The target is the putative PTS IIA-like nitrogen-regulatory protein PtsN from Leptonema.

Target sequence: MNLKDIIPADRIFHYSESPADKYALLEDLMDRTLAGTAFVNKREKILEALLDRERSMSTGIGSGIAIPHCSTQHIEGMLASIAILNEKLPFEAVDDRPVGIVVLLLLSRNDFDRHIKTLAAIARAFNQENLRDAVAATTTADEVVALFEKLG

Starting binder, a nanobody numbered sequentially along its chain: QVQLVESGGGLVQAGGSLRLSCAASGFTFSYSIMWWYRQAPGKEREWVAAIDTSGSTTWYADSVKGRFTISRDNAKNTVYLQMNSLKPEDTAVYYCNVLPLGPPNLGSQYWGQGTQVTVSA

Computed backbone of the complex, before any changes:
């Protein structure tokens, strides 16, 4: 499973300025991710599930990466997006470092196999220091897709 | 070193209950997704139940839904599988599996050596 197949170009977002905190970022990123999908009709329920998951335990996995995610009955299949932050945010990450790359993952509650395979692929790819550094230096979505094809 | 040690298997009569435990070490337990899978003789492995990092989200295979409950105790670095209303078709070796989502083992999958569950008619 390659990152380019998980995160399409129209769900790659560069933030020149970061929202006020991680919860504001998650709401904004989720809204961008849902835009143009039928799932916007369930926005409030999806947002509630996402924020509840993040409140229960931070998804900041270290090295400047967070993978906020939730599984909900209000999503069919999977939606993924990435925020690349010029200004890193506090995220209560496991290593206490601020986060500059945020991969959002919204999943159907009915498909654990897809959930684990997708999370594993994202985590394994971003365990590569060269991918993290290269993605952080991008300014366009096309640059990110090329990196995903090469390194993802 | 990541270590997963399953325990609690054994022989039980149909309709009975068992509780499996998986003791974990060598990674940040609270930043991990954990699941059980099983393999019966002559059959392919199948996943059984899974639990998110905090325990707030759980998943179950249809064959065990309503009978099995997965839980975790992050203070004890342990995941549990409570198996109720056991049937002979639940007979299998049960394996604990982990995906660490924090350092140092981020993104690698690990599994234990398994514990045998045998359900007699």
């Amino acid at each position: 499973m390659n990152l380019k197949d998980i995160i399409p170009a129209d769900r790659i977002f560069h933030y020149s300025e970061s929202p006020a905190d991680k919860y504001a970022l998650l709401e904004d990123l989720m809204d961008r991710t849902l835009a143009g999908t039928a799932f916007v009709n369930k926005r409030e329920k999806i947002l509630e599930a996402l924020l509840d998951r993040e409140r229960s335990m931070s998804t900041g996995i270290g090295s400047g990466i967070a993978i906020p995610h939730c599984s909900t009955q209000h999503i069919e299949g999977m939606l993924a997006s990435i925020a690349i932050l010029n200004e890193k945010l506090p995220f209560e990450a496991v290593d206490d470092r601020p986060v500059g790359i945020v991969v959002l993952l919204l999943l159907s509650r009915n498909d654990f196999d897809r959930h684990i395979k997708t999370l594993a692929a994202i985590a394994r790819a971003f365990n590569q220091e060269n991918l993290r550094d290269a993605v952080a230096a991008t300014t366009t979505a096309d640059e990110v897709v090329a990196l995903f094809e090469k390194l993802g | 070193q990541v270590q997963l040690v399953e325990s609690g298997g054994g022989l039980v009569q149909a309709g009975g209950s068992l509780r499996l435990s998986c003791a974990a070490s060598g990674f940040t337990f609270s930043y991990s997704i954990m699941w059980w899978y099983r393999q019966a003789p002559g059959k392919e492995r199948e996943w059984v139940a899974a639990i998110d990092t905090s325990g707030s989200t759980t998943w179950y295979a249809d064959s065990v839904k309503g009978r099995f409950t997965i839980s975790r105790d992050n203070a004890k670095n342990t995941v549990y599988l409570q198996m109720n209303s056991l049937k002979p078709e639940d007979t299998a070796v049960y394996y604990c599996n982990v995906l660490p989502l924090g350092p140092p083992n981020l993104g690698s999958q690990y599994w234990g050596q398994g514990t045998q569950v045998t359900v007699s008619a």

Every structure and binding outcome here is a computed prediction, and nothing has been measured.

The first candidate changes Thr53 to Pro in the binder's CDR2, where threonine hydrogen-bonds to target Arg53. Judged against the starting design, its predicted hold on the target is firmer, and it becomes the running best. The binder shifts, and proline only brushes target Arg53 and Met57. The hydrogen bond appears dispensable, and proline may help by restraining the loop in a suitable shape.

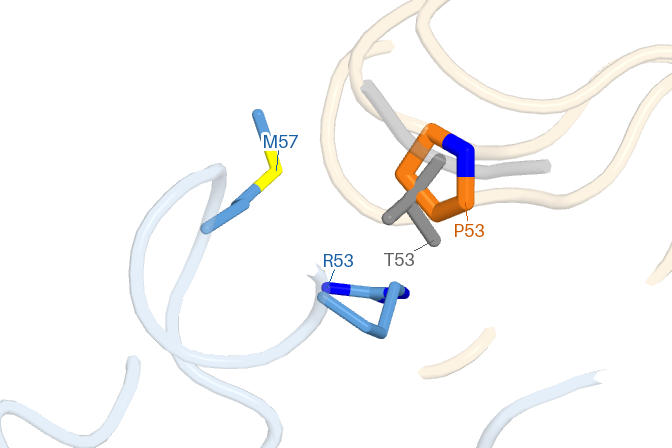
Thr53 to Pro, with the old side chain in gray, the new one in orange, and target Arg53 and Met57 in blue. The close-ups each come from a single predicted structure, whose polar contacts are dashed; some don't hold up in repeat predictions, and the text doesn't count them.

With Pro53 carried forward, the next mutation is Leu106 to Phe in CDR3. The leucine rests against target Ile61, Ala123 and Asn127. Predicted affinity turns out far lower, so leucine stays. The binder has no reliable placement on the target, perhaps because a broad, rigid ring cannot fit where the smaller, branched side chain does.

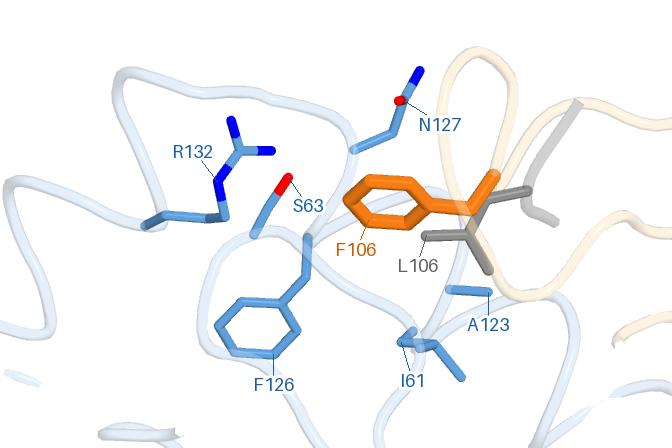
Leu106 to Phe, with target Ile61, Ala123, Phe126 and Asn127 among the residues drawn.

Gly107 to Trp alters the adjacent CDR3 residue, whose backbone hydrogen-bonds to target Arg124. With tryptophan installed, the nanobody is expected to be a far inferior binder, and glycine is retained. The new contacts are uncertain. A large side chain could crowd the interface or disfavor the backbone shape that the bond requires.

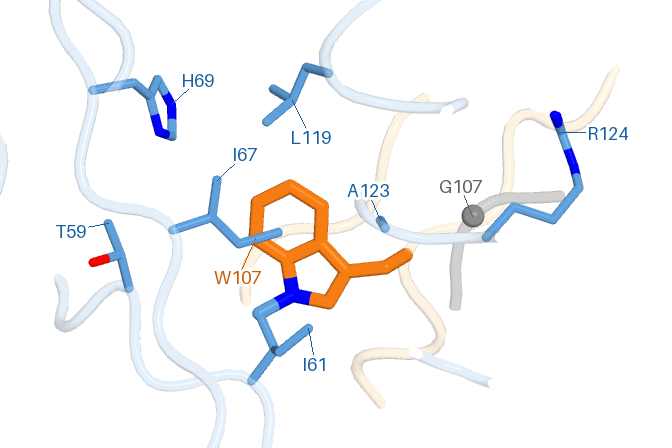
Gly107 to Trp, with target residues including Ile61, Leu119, Ala123 and Arg124.

In CDR1, Tyr31 to Arg replaces a ring that lies against target Met57 and Val94. The prediction classes this candidate as strongly affinity-reducing, and it is set aside. Arginine forms a salt bridge with the target's Asp52 instead. That pairing probably fails to repay the loss of the nonpolar contacts.

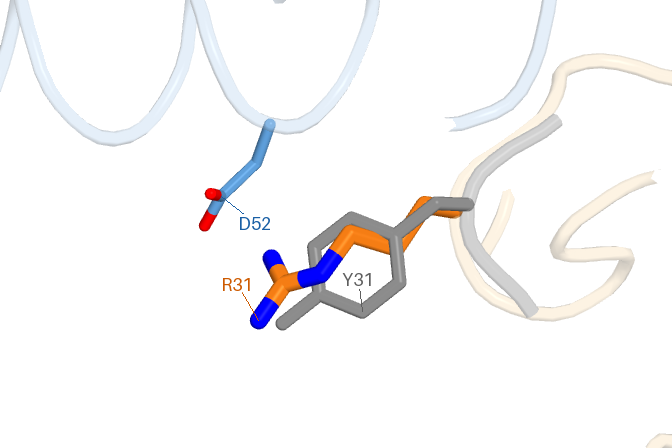
Tyr31 to Arg with target Asp52, the old binder laid onto the new pose.

Ile33 to Trp, also in CDR1, enlarges a residue that touches Phe112 and Ile116 on a target helix. As long as it is included, the binder is predicted to fall far short of the running best, so isoleucine remains. No dependable binding arrangement emerges. Although tryptophan is hydrophobic, it may be too large for this space.

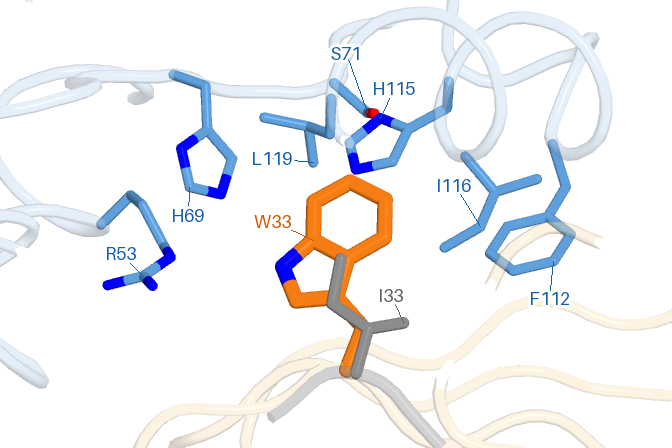
Ile33 to Trp, laid onto the earlier design's pose, with target residues including Phe112, His115 and Ile116.

Another candidate combines Ala50 to Met in CDR2 with Leu99 to Ile in CDR3. The alanine contacts target Phe112, and the leucine contacts target Ile116, Leu119 and Ala120. Against the running best, the modelled hold is much looser, and neither mutation is kept. The complex cannot be modelled with confidence. Added length at position 50 or branching nearer the backbone at 99 could spoil the fit against the helix, but their effects cannot be separated.

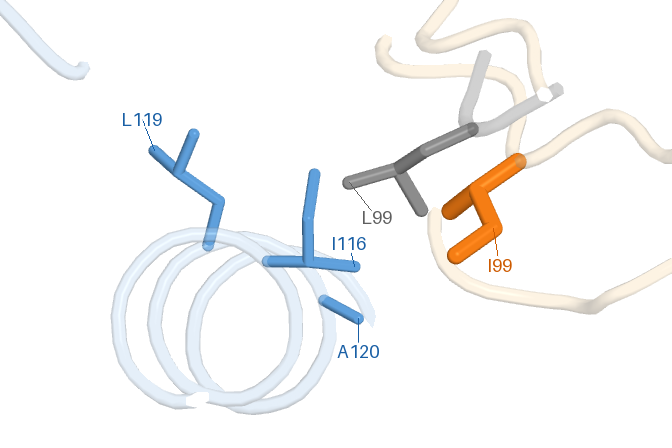
Leu99 to Ile, with target Ile116, Leu119 and Ala120.

Ser32 to Ala in CDR1 comes together with Pro104 to Asp in CDR3. Neither original residue touches the target consistently. Computed affinity following the pair is lower, and both are dropped. The binder shifts, yet the replacements also lack steady contacts, so direct interactions do not explain the loss. A change in loop shape or flexibility is one possibility.

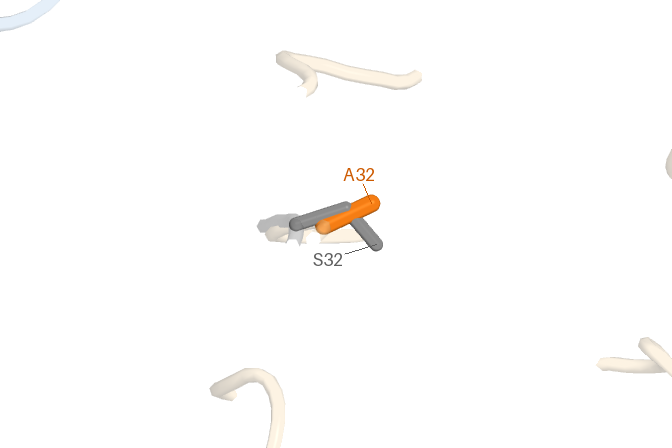
Ser32 to Ala, with no target residue close enough to be drawn.

Pro53 to Met returns to the CDR2 position that grazes target Arg53 and Met57. With methionine installed, the nanobody is predicted to be a roughly equivalent binder, and the running best keeps proline. Methionine settles against target Met57, the binder shifts, and its Tyr31 gains a hydrogen bond to the backbone of target Ser58. These gains may merely offset the loss of proline's rigidity, so added contacts need not mean a better design.

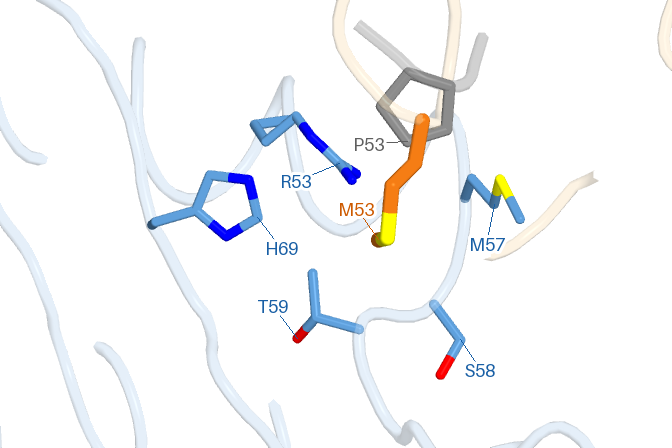
Pro53 to Met, with target Arg53, Met57, Ser58, Thr59 and His69.

Leu101 to Asn changes a CDR3 residue in only glancing contact with target Ile61. The mutation is computed to be strongly affinity-reducing and is discarded. The binder's position becomes uncertain. So light a contact hardly explains the loss, though leucine may support the loop or cover a nonpolar surface that a polar amide suits poorly.

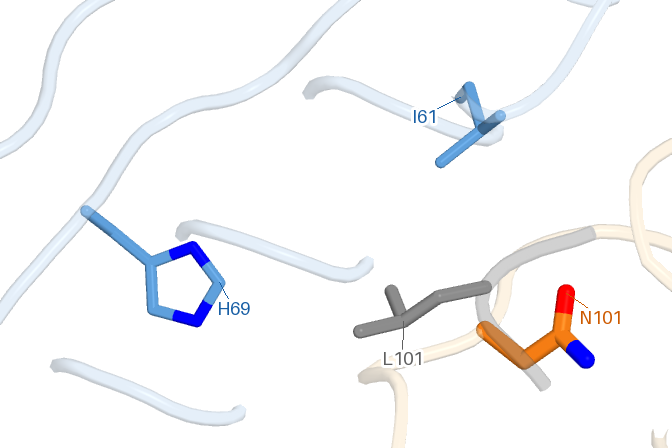
Leu101 to Asn, with target Ile61 and His69.

In CDR2, Ser54 to Tyr replaces a residue that both nestles against target Ser56 and hydrogen-bonds to it. While it carries tyrosine, the binder is expected to underperform the running best by a wide margin, so serine stays. No trustworthy contacts can be assigned. Tyrosine also has a hydroxyl, but probably holds it too far out to preserve this close pairing.

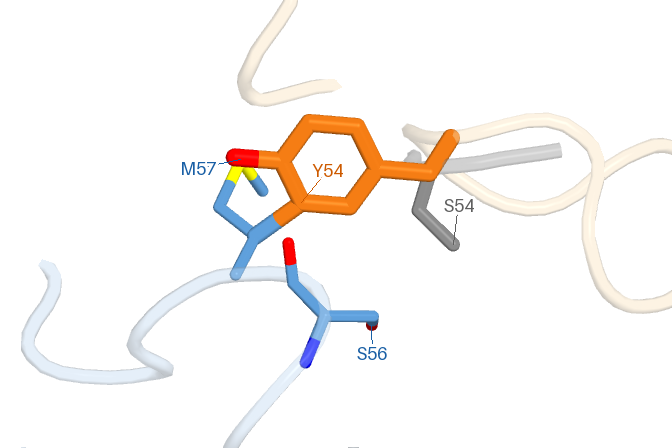
Ser54 to Tyr, with target Ser56 and Met57.

The next candidate pairs Ala50 to Phe with Leu101 to Met. The CDR2 alanine sits against target Phe112, while the CDR3 leucine skims target Ile61. The predicted grip is far looser than that of the running best, and both mutations are left behind. No clear binding orientation is found. Both candidates that enlarge Ala50 fare badly, which suggests limited room, although each carries a second mutation that could be responsible.

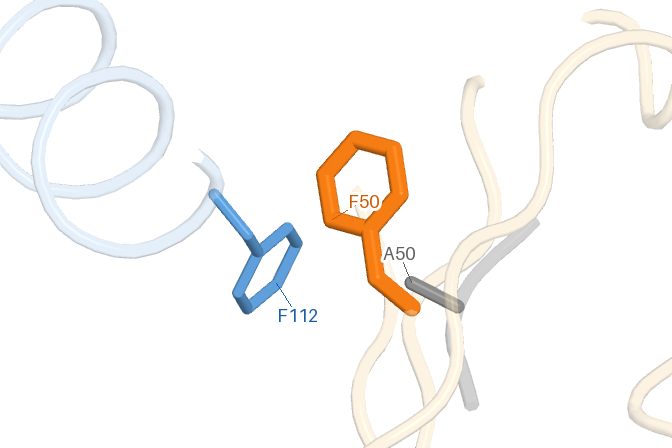
Ala50 to Phe, with target Phe112.

Thr57 to Met alters a CDR2 residue that lightly touches target Arg109. Modelled affinity comes out much lower, and threonine is retained. The binder cannot be placed reliably, and the original contact offers little explanation. The short, branched threonine may help maintain the local shape of CDR2.

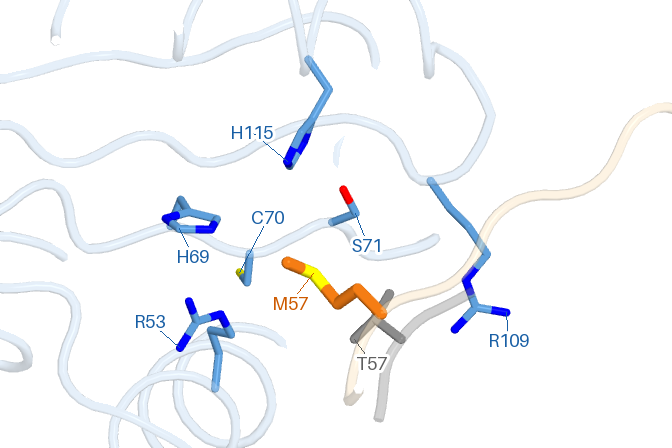
Thr57 to Met, with target residues including Arg53, Ser71, Arg109 and His115.

Trp35 to Met in CDR1 is combined with Gly102 to Ala in CDR3. The tryptophan lies against target Phe112 and Ile116, and the glycine just reaches target Ile61. With both installed, the nanobody is predicted to be a superior binder and becomes the running best. Methionine keeps the same partners, alanine meets target Val94, and in the shifted complex binder Leu101 rests on target Leu119. A slimmer side chain and an added methyl group may let the nonpolar surfaces fit more closely, but neither mutation can be credited alone.

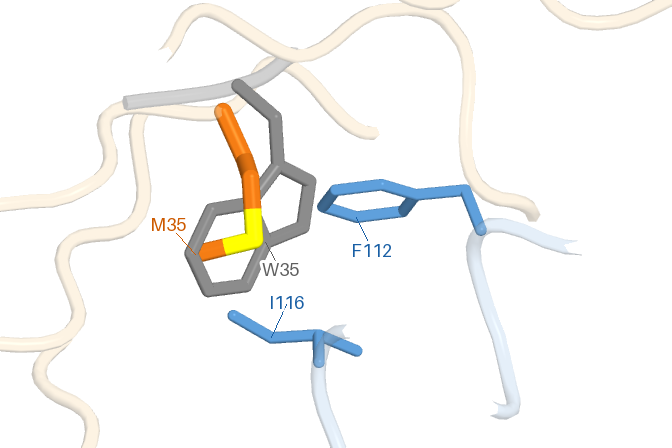
Trp35 to Met, with target Phe112 and Ile116.

On this background, Leu101 to Ser replaces the CDR3 side chain now touching target Leu119. The prediction classes it as strongly affinity-reducing, so leucine stays. As with asparagine, no convincing complex forms. Both polar replacements point to a need for hydrophobic bulk here, whether for contact with the target or for support of the loop.

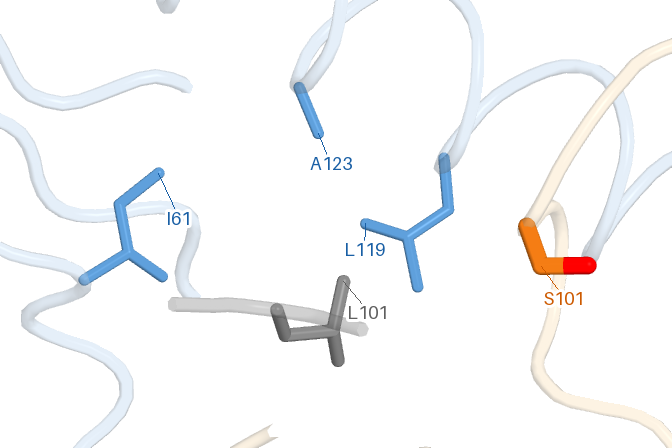
Leu101 to Ser, laid onto the earlier design's pose, with target Ile61, Leu119 and Ala123.

Tyr31 to Arg is now made in the binder carrying Met35, Pro53 and Ala102, where the CDR1 tyrosine still lies against target Met57 and Val94. With arginine included, this binder is predicted to outbind the running best by a wide margin, and it takes that place. Arginine keeps both contacts and hydrogen-bonds to the backbone of target Ser58 and Gly60. Its hydrocarbon stem can stand in for the ring, while its charged tip suits backbone carbonyl oxygens. The earlier Arg31 candidate lacks only Met35 and Ala102, so one or both probably position the binder to let arginine reach this target loop.

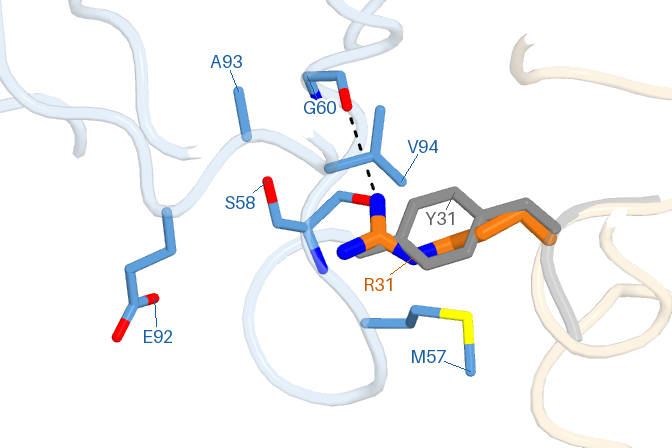
Tyr31 to Arg, with target Met57, Ser58, Gly60, Glu92, Ala93 and Val94.

The best design overall carries Tyr31 to Arg, Trp35 to Met, Thr53 to Pro and Gly102 to Ala. It is predicted to bind far better than the starting design, with a confidently modelled interface.

Final sequence: QVQLVESGGGLVQAGGSLRLSCAASGFTFSRSIMMWYRQAPGKEREWVAAIDPSGSTTWYADSVKGRFTISRDNAKNTVYLQMNSLKPEDTAVYYCNVLPLAPPNLGSQYWGQGTQVTVSA

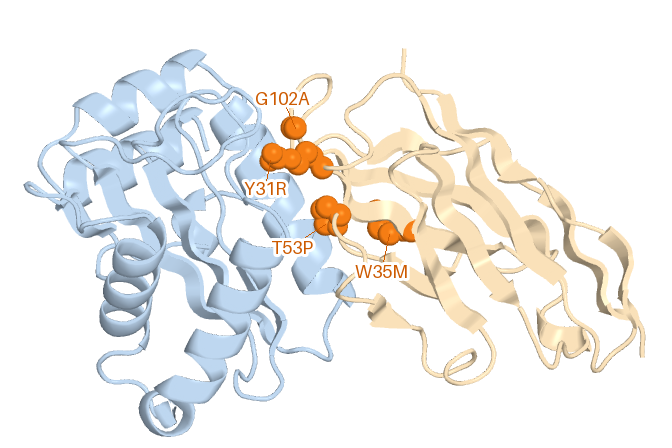
The whole final complex, with the target in pale blue, the binder in pale orange, and the side chains that differ from the start as orange spheres.

The predictions favor a binder that covers the target's helical face with closely fitted nonpolar side chains. Binder Ile33, Met35, Trp47, Ala50, Trp59 and Leu99 together cover target Phe112, Ile116, Leu119 and Ala120, and binder Leu106 extends the contact to target Ile61, Ala123 and Asn127. Polar links complete this surface: binder Asp52 forms a salt bridge with target Arg53, the small binder Ser54 bonds to target Ser56, and the backbones of binder Thr58 and Gly107 bond to target Arg109 and Arg124, respectively.

At the target loops bearing Met57 and Val94, the predictions favor proline or methionine at binder position 53 and arginine at 31, the latter only alongside the Met35 and Ala102 pair. They disfavor large aromatic residues at binder positions 33, 54, 106 and 107, polar residues at 101, methionine at 57 and, less certainly, added bulk at 50. Even lightly touching residues can matter, and a mutation is best judged in the background that will carry it.